The target is a PTS EIIA type-2 domain-containing protein from Enterococcus.

Target sequence: MLKDYVKEELVFLNLTISDRAELFKKLSTFFLDKGYVNEGFYDFIVEREENYPTGLDLETHTVAIPHGNPEFIKQSFISVVTLTQPIKMKKMENADEEIEVDLFFVLGLNDGMQHLQILKQVIGLIQQEEFVQAIKEAQTTEEVMEKINGMAVEK

Starting binder sequence: GLRIDKEGDKIVIEFEDGEKVEIDAKNLPLKIEKKVEVSEQTLMKIMVGLDRIYKIHKIDLTIDVKLEELENGRRFIAEFEAKNLDFKEL

Predicted starting complex, target first:
């Protein structure tokens, strides 16, 4: 299920980004150019993250799961992003706090039931230190895809 | 906001509108009969918070989530169930 939405062309490893506005702009431009999203996706994801932040401090690592609204999604996708340097994200549990995040799962689902199923799977996976470590250590997009596909077989 | 804590022998989930779900950790396993409408953001916080409760207190809480289509949108209904719990007395 998760593997059906992770797109290798939307796996970005070791990106150098200054802040979350730059990240969202670069990703949104790429998603738009590739036909995954409609215009308005950037403005929505910036506003959503500001009002309903997704930054998680999970003791051993940090991660964020920014996501769009179905109306902006032309094709369902999951994008995986790792950064060379972490950027500040607002904390999901307390929006007055910021945490440094270098791993992102960006979700764009246009089917509500699939969105719920994917959200549950992603939240479960990002809490597994071994999975997160493997993604952060990946040197190629193929390694990321193999880890994602291997999970479906092993579980 | 949403708060998930263990208060004595109870796991307390306090929602943004002040509504509470209280789970008596001494009388497990049990099925909670309360259904609560939640936003997606609240659902995410619940999933993370229940994992923390499991890691710290070894209480395994699960939720069953339904998506309901409405005339003007969608809503999530969370239903709580607690089972297979091991306690360590402090």
């Amino acid at each position: 299920m998760l593997k059906d939405y992770v797109k290798e062309e939307l796996v970005f490893l070791n990106l150098t980004i200054s802040d979350r506005a730059e990240l969202f702009k670069k990703l949104s431009t790429f998603f738009l150019d590739k036909g995954y999203v409609n215009e308005g996706f950037y403005d929505f994801i910036v506003e959503r993250e500001e009002n309903y932040p997704t930054g998680l401090d999970l003791e051993t690592h940090t991660v964020a799961i920014p996501h769009g609204n179905p109306e902006f999604i032309k094709q369902s996708f999951i994008s995986v992003v790792t950064l060379t340097q972490p950027i500040k994200m607002k904390k999901m549990e307390n929006a007055d706090e910021e945490i440094e995040v270098d791993l992102f799962f960006v979700l764009g689902l246009n089917d509500g039931m699939q969105h719920l199923q994917i959200l549950k799977q992603v939240i479960g996976l990002i809490q597994q230190e071994e999975f997160v470590q493997a993604i952060k250590e990946a040197q190629t997009t193929e390694e990321v895809m193999e880890k994602i596909n291997g999970m479906a077989v092993e579980k | 906001g949403l708060r998930i804590d263990k208060e004595g022998d109870k796991i307390v989930i306090e929602f943004e509108d002040g509504e509470k779900v209280e789970i008596d950790a001494k009388n497990l396993p049990l099925k909670i009969e309360k259904k609560v409408e939640v936003s997606e953001q609240t659902l995410m916080k619940i999933m993370v918070g229940l994992d923390r409760i499991y890691k710290i207190h070894k209480i395994d809480l699960t939720i069953d989530v339904k998506l309901e289509e409405l005339e003007n949108g969608r809503r999530f209904i969370a239903e709580f169930e607690a089972k297979n719990l091991d306690f360590k007395e402090l």

All structures and outcomes here come from a structure prediction model rather than from measurement, and real binding may differ.

The first candidate combines p.Glu40Met, p.Asp51Glu and p.Lys55Asn, all in the binder's first helix, and is a poorer predicted binder than the starting design. Originally, binder Glu40 forms a salt bridge with target Arg48 and hydrogen bonds with target His67 and His115, while binder Asp51 and, marginally, Lys55 meet target Gln127. The candidate cannot be placed reliably on the target. Methionine lacks the carboxylate behind those polar bonds, a plausible cost, but the substitutions are not tested separately.

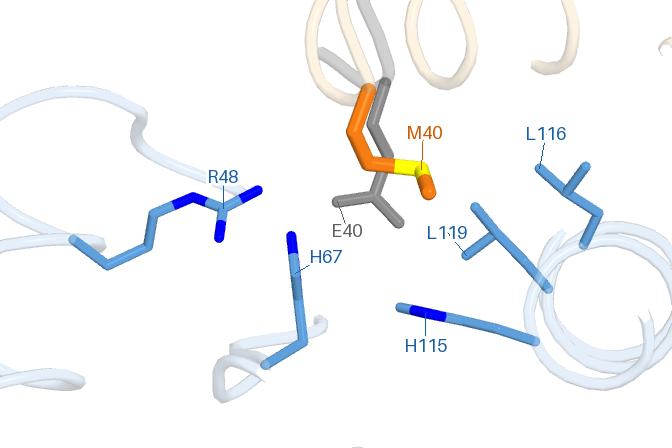
The p.Glu40Met substitution, with the old side chain gray, the new one orange, and target residues including Arg48, His67 and His115 blue. In every panel, a dashed line is a polar contact in that particular model; a bond that most other predictions lack is treated as absent in the text.

Together, p.Met44Trp, p.Arg52Tyr and p.Leu67Phe are expected to reduce affinity. In the starting design, still the incumbent, Met44 projects from the helix against target His67, Met92, Leu119 and Ile123. Binder Arg52 grazes target Glu93, and binder Leu67, on the fifth strand, rests on target Gly112 and Met113. No dependable binding arrangement emerges, perhaps because a rigid indole cannot fit where flexible methionine does.

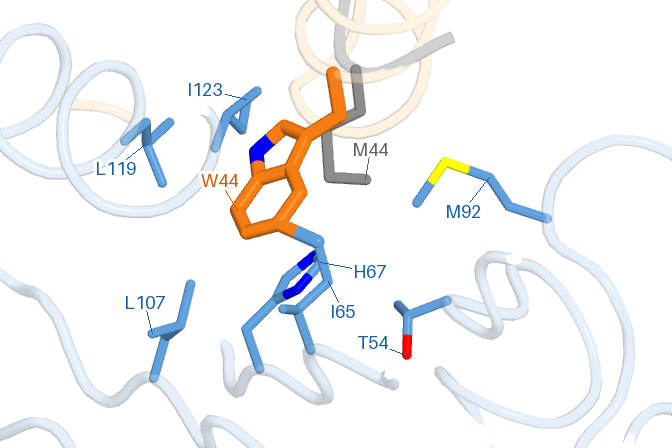
The p.Met44Trp substitution among target His67, Met92, Leu119 and Ile123.

The pair p.Glu40Arg and p.Asp51Leu is predicted to be very harmful. It removes the binder's acidic partner for target Arg48 and puts a nonpolar side chain at the position facing target Gln127. Charge repulsion is a tempting explanation, but the modelled complex is too uncertain to show new contacts, and a double substitution cannot establish that arginine itself is unacceptable.

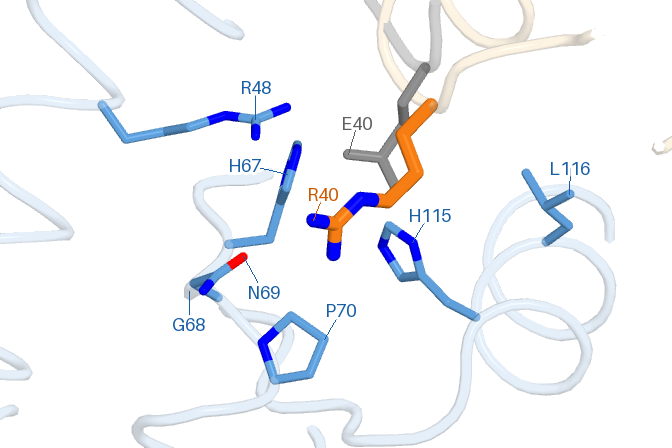
The p.Glu40Arg substitution near target Arg48, His67, Gly68 and His115.

Introducing p.Asp51Arg and p.Arg75Lys is predicted to be harmless but brings no gain, so the incumbent stays. Binder Arg51 lies against target Gln127 as aspartate does, and binder position 75, on the sixth strand, has no lasting target contact in either form. A neutral glutamine can plausibly accept a neighbor of either charge.

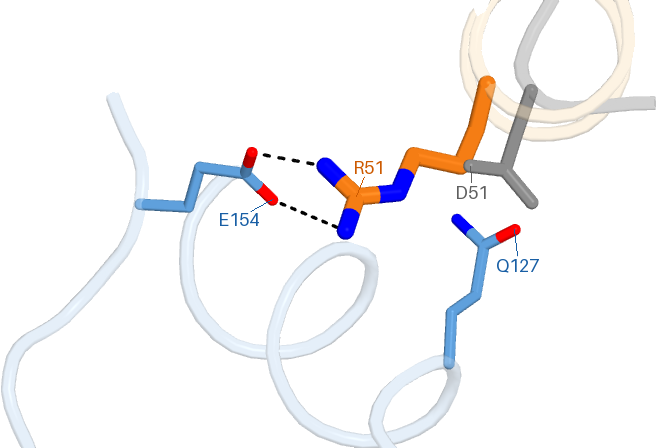
The p.Asp51Arg substitution with target Gln127 and Glu154.

A candidate carrying p.Glu40Asp, p.Val65Arg and p.Arg74Tyr is a poorer predicted binder. Its placement is unresolved, leaving only the old contacts as a guide. Aspartate keeps the charge but is one methylene shorter and may reach target Arg48 less easily. On the binder's strands, a charged residue replaces the Val65 that covers hydrophobic target Leu116, while the original Arg74 only brushes target Gly112.

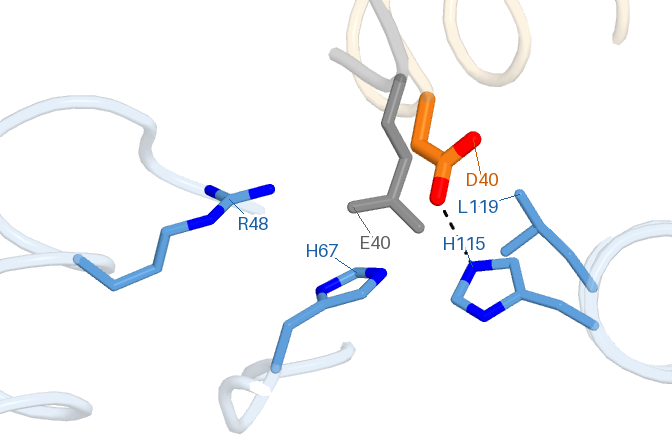
The p.Glu40Asp substitution beside target Arg48, His67, His115 and Leu119.

The set p.Val38Ser, p.Ser39Pro and p.Asp51Arg is expected to enhance affinity, and this candidate becomes the incumbent. The binder shifts, engaging two previously idle positions where a loop enters the helix: Ser38 meets target Tyr52, and Pro39 meets target Leu116. Binder Arg51 adds a hydrogen bond to target Gln127, and binder Leu43 settles against target Leu119 and Lys120. In exchange, binder Glu40 loses its hydrogen bond to target His67, and binder Val65 and Phe76 leave target Leu116. Because p.Asp51Arg brings no gain alongside p.Arg75Lys, the changes at 38 and 39 seem the likelier cause. Proline often suits the beginning of a helix, where its missing amide hydrogen costs little.

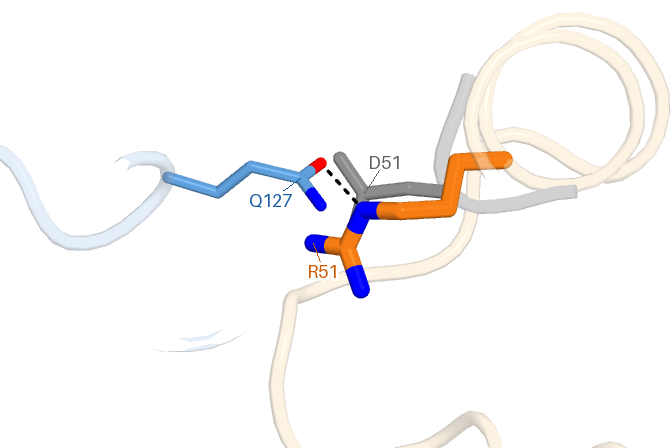
The p.Asp51Arg substitution next to target Gln127.

On this new background, p.Glu40Asn with p.Met44Lys gives a far poorer predicted binder. Binder Asn40 still touches target His67 and Leu119 but forms no salt bridge with target Arg48. Binder Lys44 gains a hydrogen bond to target His67 while remaining among target Met92, Leu119 and Ile123. Losing an ion pair and putting a charge in largely nonpolar surroundings probably outweigh that bond.

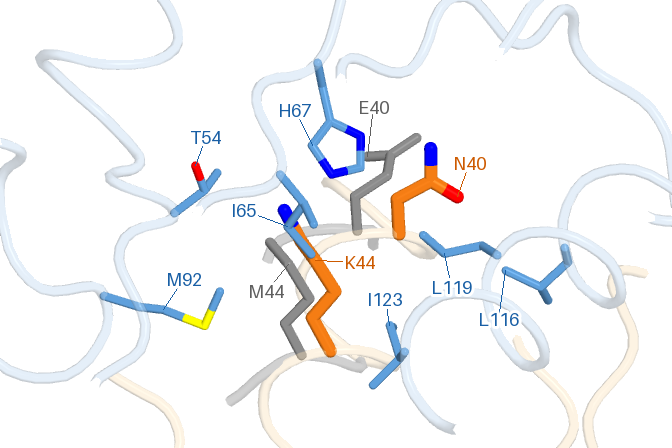
The p.Met44Lys and p.Glu40Asn substitutions with target His67, Met92, Leu119 and Ile123.

Combining p.Ile32Val with p.Glu40Arg is predicted to be helpful, and both are carried forward. Binder Arg40 gives up the salt bridge and sits near the like charge of target Arg48, yet it stays against target His67, His115 and Leu119 and hydrogen bonds to the backbone of target Gly68. Binder Val65 and Phe76 regain target Leu116, while binder position 32, on the fourth strand, stays outside the interface. These gains may offset the repulsion. Arginine's earlier poor showing involves a different background and companion substitution, so context appears to matter.

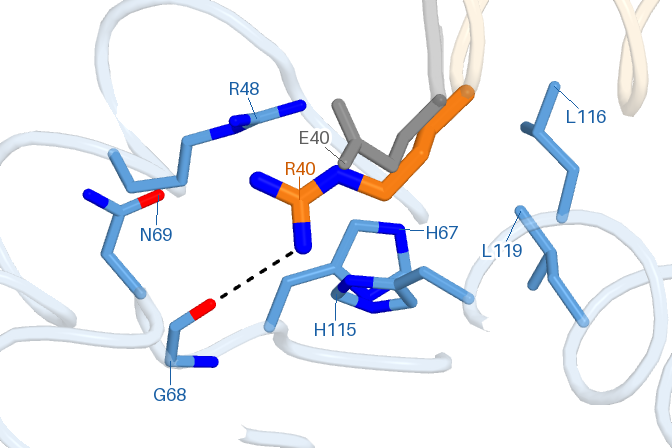
The p.Glu40Arg substitution amid target Arg48, His67, Gly68, His115 and Leu119.

Next, p.Arg3Tyr, p.Arg40Glu and p.Arg75Lys yield a better predicted binder, which takes over as the incumbent. Restored binder Glu40 trades the bond to target Gly68 for a salt bridge with target Arg48 and a hydrogen bond to target His115, although binder Ser38 loses a hydrogen bond to that arginine. Replacing repulsion with attraction is the natural reading. Binder strand positions 3 and 75 make no persistent target contact, but could contribute indirectly.

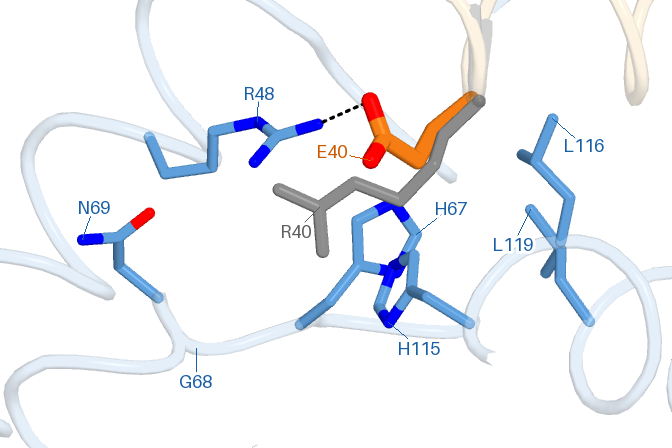
The p.Arg40Glu substitution with target Arg48, His67, Gly68 and His115.

Making p.Glu40Leu and p.Leu67Gly is expected to reduce affinity sharply. Binder Leu40 retains contact with target His67 and Leu119 but cannot reproduce the polar bonds to target Arg48 and His115. Binder Gly67 scarcely reaches target Leu116, on which the leucine rests, and the binder loop at Glu37 and Ser38 loses its packing against target Tyr52. Glycine may also loosen the strand.

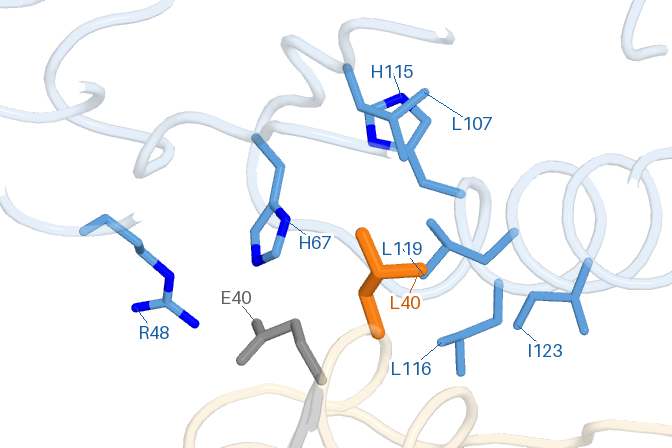
The p.Glu40Leu substitution near target Arg48, His67, His115 and Leu119.

The helix substitutions p.Lys45Asp and p.Val48Leu are predicted to be harmful. Binder Lys45 lies along target Met92, which the shorter aspartate hardly reaches. Binder Val48 contacts both target Leu56 and Leu58, whereas leucine keeps only Leu56. Binder Gln41 also loses its hydrogen bond to the backbone of target Pro53, suggesting that the helix seats less well.

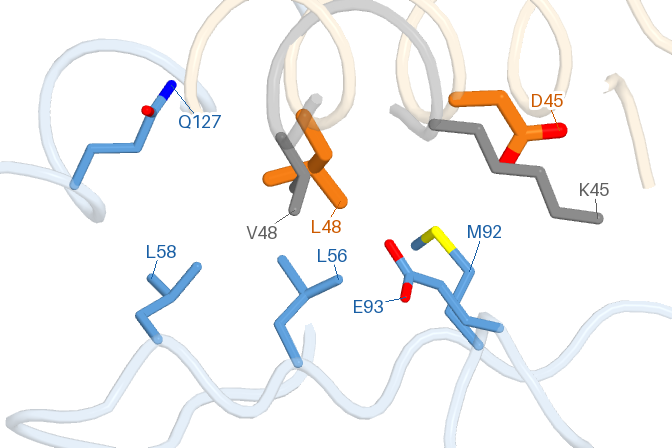
The p.Val48Leu and p.Lys45Asp substitutions with target Leu56, Leu58, Met92 and Glu93.

With p.Gln41Glu, p.Arg51Lys and p.Ile63Ala, the candidate is a much poorer predicted binder. Binder Gln41 hydrogen bonds to the backbone of target Tyr52 and Pro53; glutamate, lacking the amide donor, loses these bonds and pairs with target Arg48 instead. Binder Lys51 stays against target Gln127 but drops arginine's bond to the backbone of target Leu58. Binder Ala63 preserves the strand's backbone bond to target Lys120. New salt bridges, including one from binder Arg52 to target Glu93, apparently do not compensate.

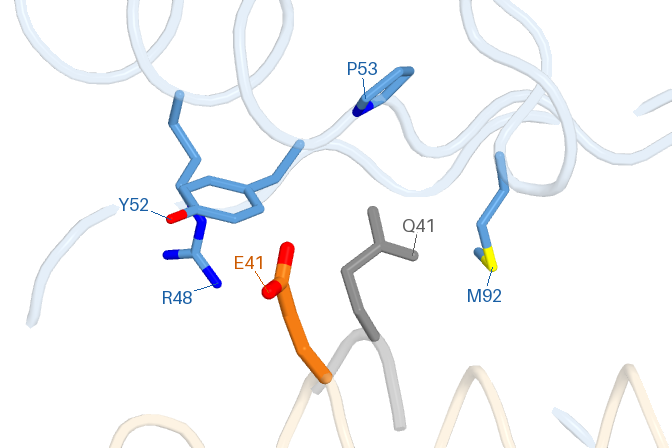
The p.Gln41Glu substitution beside target Arg48, Tyr52, Pro53 and Met92.

Pairing p.Leu43Arg with p.Glu69Asp is predicted to be severely harmful. In the incumbent's helix, Leu43 nestles among target Leu116, Leu119, Lys120 and Ile123, whereas binder Glu69, on the fifth strand, only skims target Met113. The candidate has no trustworthy docked position. A charged guanidinium group on that mostly hydrophobic surface is the more likely cause.

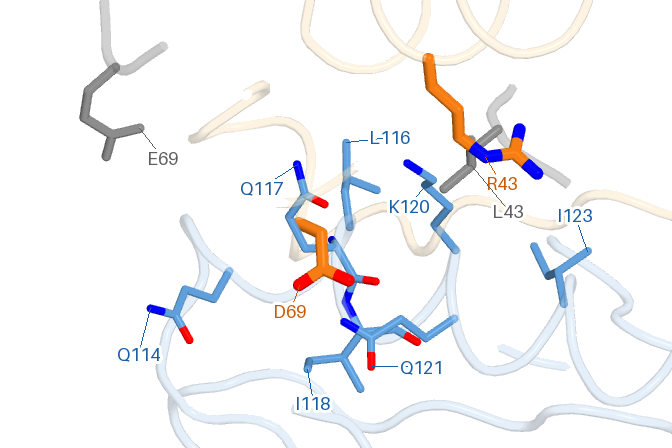
The p.Leu43Arg and p.Glu69Asp substitutions, overlaid on the incumbent's pose, with target Leu116, Gln117, Lys120 and Ile123.

The combination of p.Arg51Lys, p.Asp64Pro and p.Lys83Tyr is expected to reduce affinity greatly. Binder Asp64 normally hydrogen bonds to target Gln117 and forms a salt bridge with target Lys120; proline offers neither and tends to distort a strand. The binder arginine that reaches the backbone of target Leu58 is also gone, while binder loop residue Lys83 has no stable contact to lose. These explanations remain inferences, since the prediction settles on no clear complex.

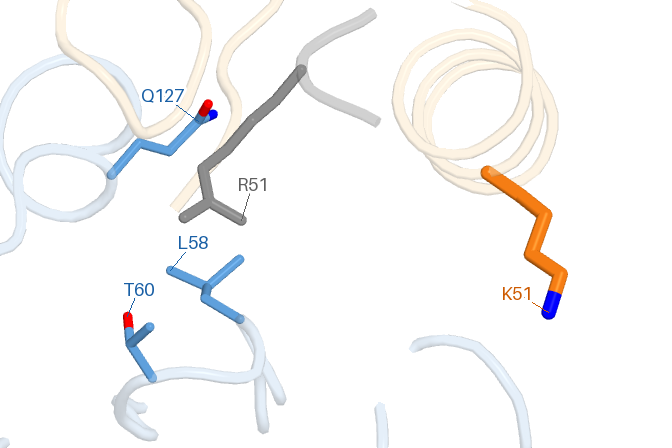
The p.Arg51Lys substitution, overlaid on the incumbent's pose, with target Leu58, Thr60 and Gln127.

Applying p.Gln41Glu, p.Ile63Ala and p.Leu70Gly produces a far poorer predicted binder. Binder Glu41 touches target Tyr52 without glutamine's bonds to the target backbone, and binder Val48 parts from target Leu58. Binder Ala63 keeps its backbone bond, and binder position 70 remains away from the interface. Trimming two large hydrophobic strand residues could weaken the binder's own fold, something target contacts cannot show.

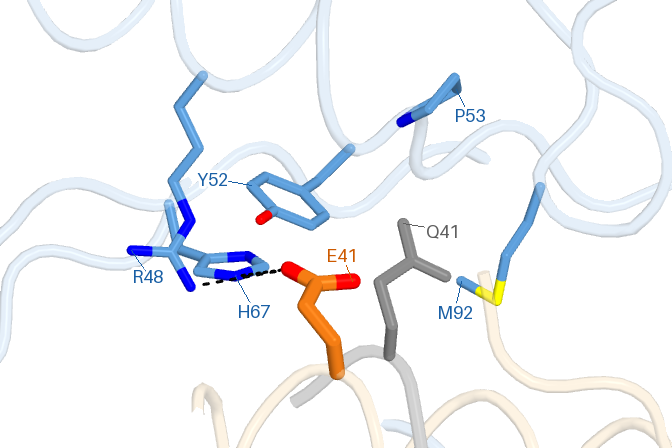
The p.Gln41Glu substitution near target Arg48, Tyr52, Pro53 and His67.

When p.Gln41Glu and p.Ile63Ala come with p.Val48Leu, the set is predicted to be harmful. Binder Glu41 again lacks the bonds to the target backbone, while binder Ala63 retains its bond to target Lys120. Binder Leu48 touches target Leu56, Met92 and Ile123 but not Leu58, and binder Leu43 and Met44 lose target Leu119 and Thr54, respectively. The larger side chain may gain its contacts at its neighbors' expense.

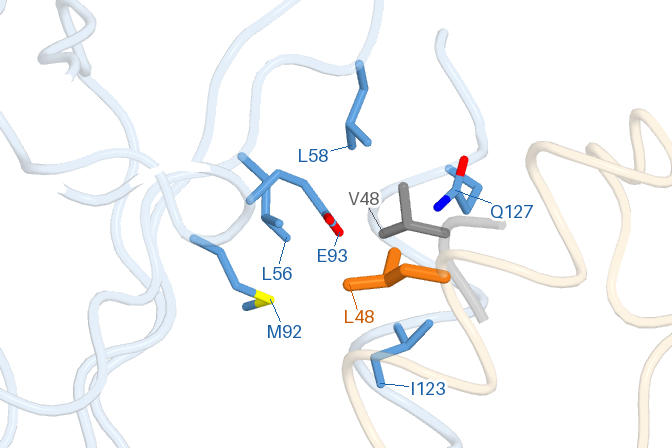
The p.Val48Leu substitution among target Leu56, Leu58, Met92 and Ile123.

Taken together, p.Ser38Val, p.Lys45Glu and p.Ile56Gly are expected to reduce affinity substantially. The binder shifts, its Glu37 and Val38 disengage from target Tyr52, and its Pro39 leaves target Leu116. Binder Glu45 still lies against target Met92, and binder position 56 has no sustained target contact before or after. The loop's losses fit a useful role for Ser38, although glycine may also destabilize the helix.

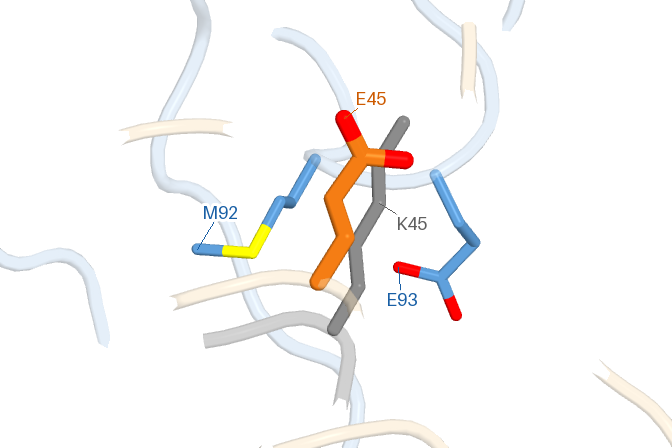
The p.Lys45Glu substitution with target Met92 and Glu93.

The best design overall is the incumbent carrying p.Arg3Tyr, p.Ile32Val, p.Val38Ser, p.Ser39Pro, p.Asp51Arg and p.Arg75Lys, with glutamate restored at position 40. It is a far better predicted binder than the starting design, and its interface is modelled with confidence.

Final binder sequence: GLYIDKEGDKIVIEFEDGEKVEIDAKNLPLKVEKKVESPEQTLMKIMVGLRRIYKIHKIDLTIDVKLEELENGRKFIAEFEAKNLDFKEL

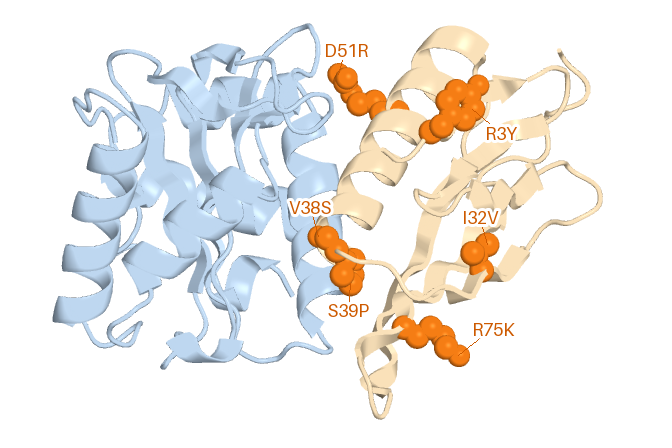
The whole final complex, with the target pale blue, the binder pale orange, and side chains that differ from the start as orange spheres.

Against this target, the predictions favor a binder helix with a closely fitted hydrophobic face. Binder Leu43, Met44 and Met47 together cover the target helix bearing Leu116, Leu119, Lys120 and Ile123. Compact binder Val48 spans target Leu56 and Leu58, and the long chain of binder Lys45 lies on target Met92. At the helix entrance, binder Glu37 and small, polar Ser38 engage target Tyr52, while binder Pro39 joins strand residues Val65, Leu67 and Phe76 around target Leu116.

The favored polar residues combine reach with suitable hydrogen bonding. Glutamate at binder position 40 complements target Arg48 and His115, although arginine is accommodated there in one background. Binder Gln41 and Arg51 offer donors to the target's backbone, and binder Asp64, with the strand backbone on either side, engages target Gln117 and Lys120.

The predictions disfavor candidates with short or nonpolar residues at binder position 40, positive charge at 43 or 44, extra bulk at 44 or 48, acids at 41 or 45, lysine at 51, proline at 64, arginine at 65, or glycine and alanine in place of large hydrophobic residues. Because every candidate changes several positions at once, these preferences are inferred from combinations and are not established for single residues.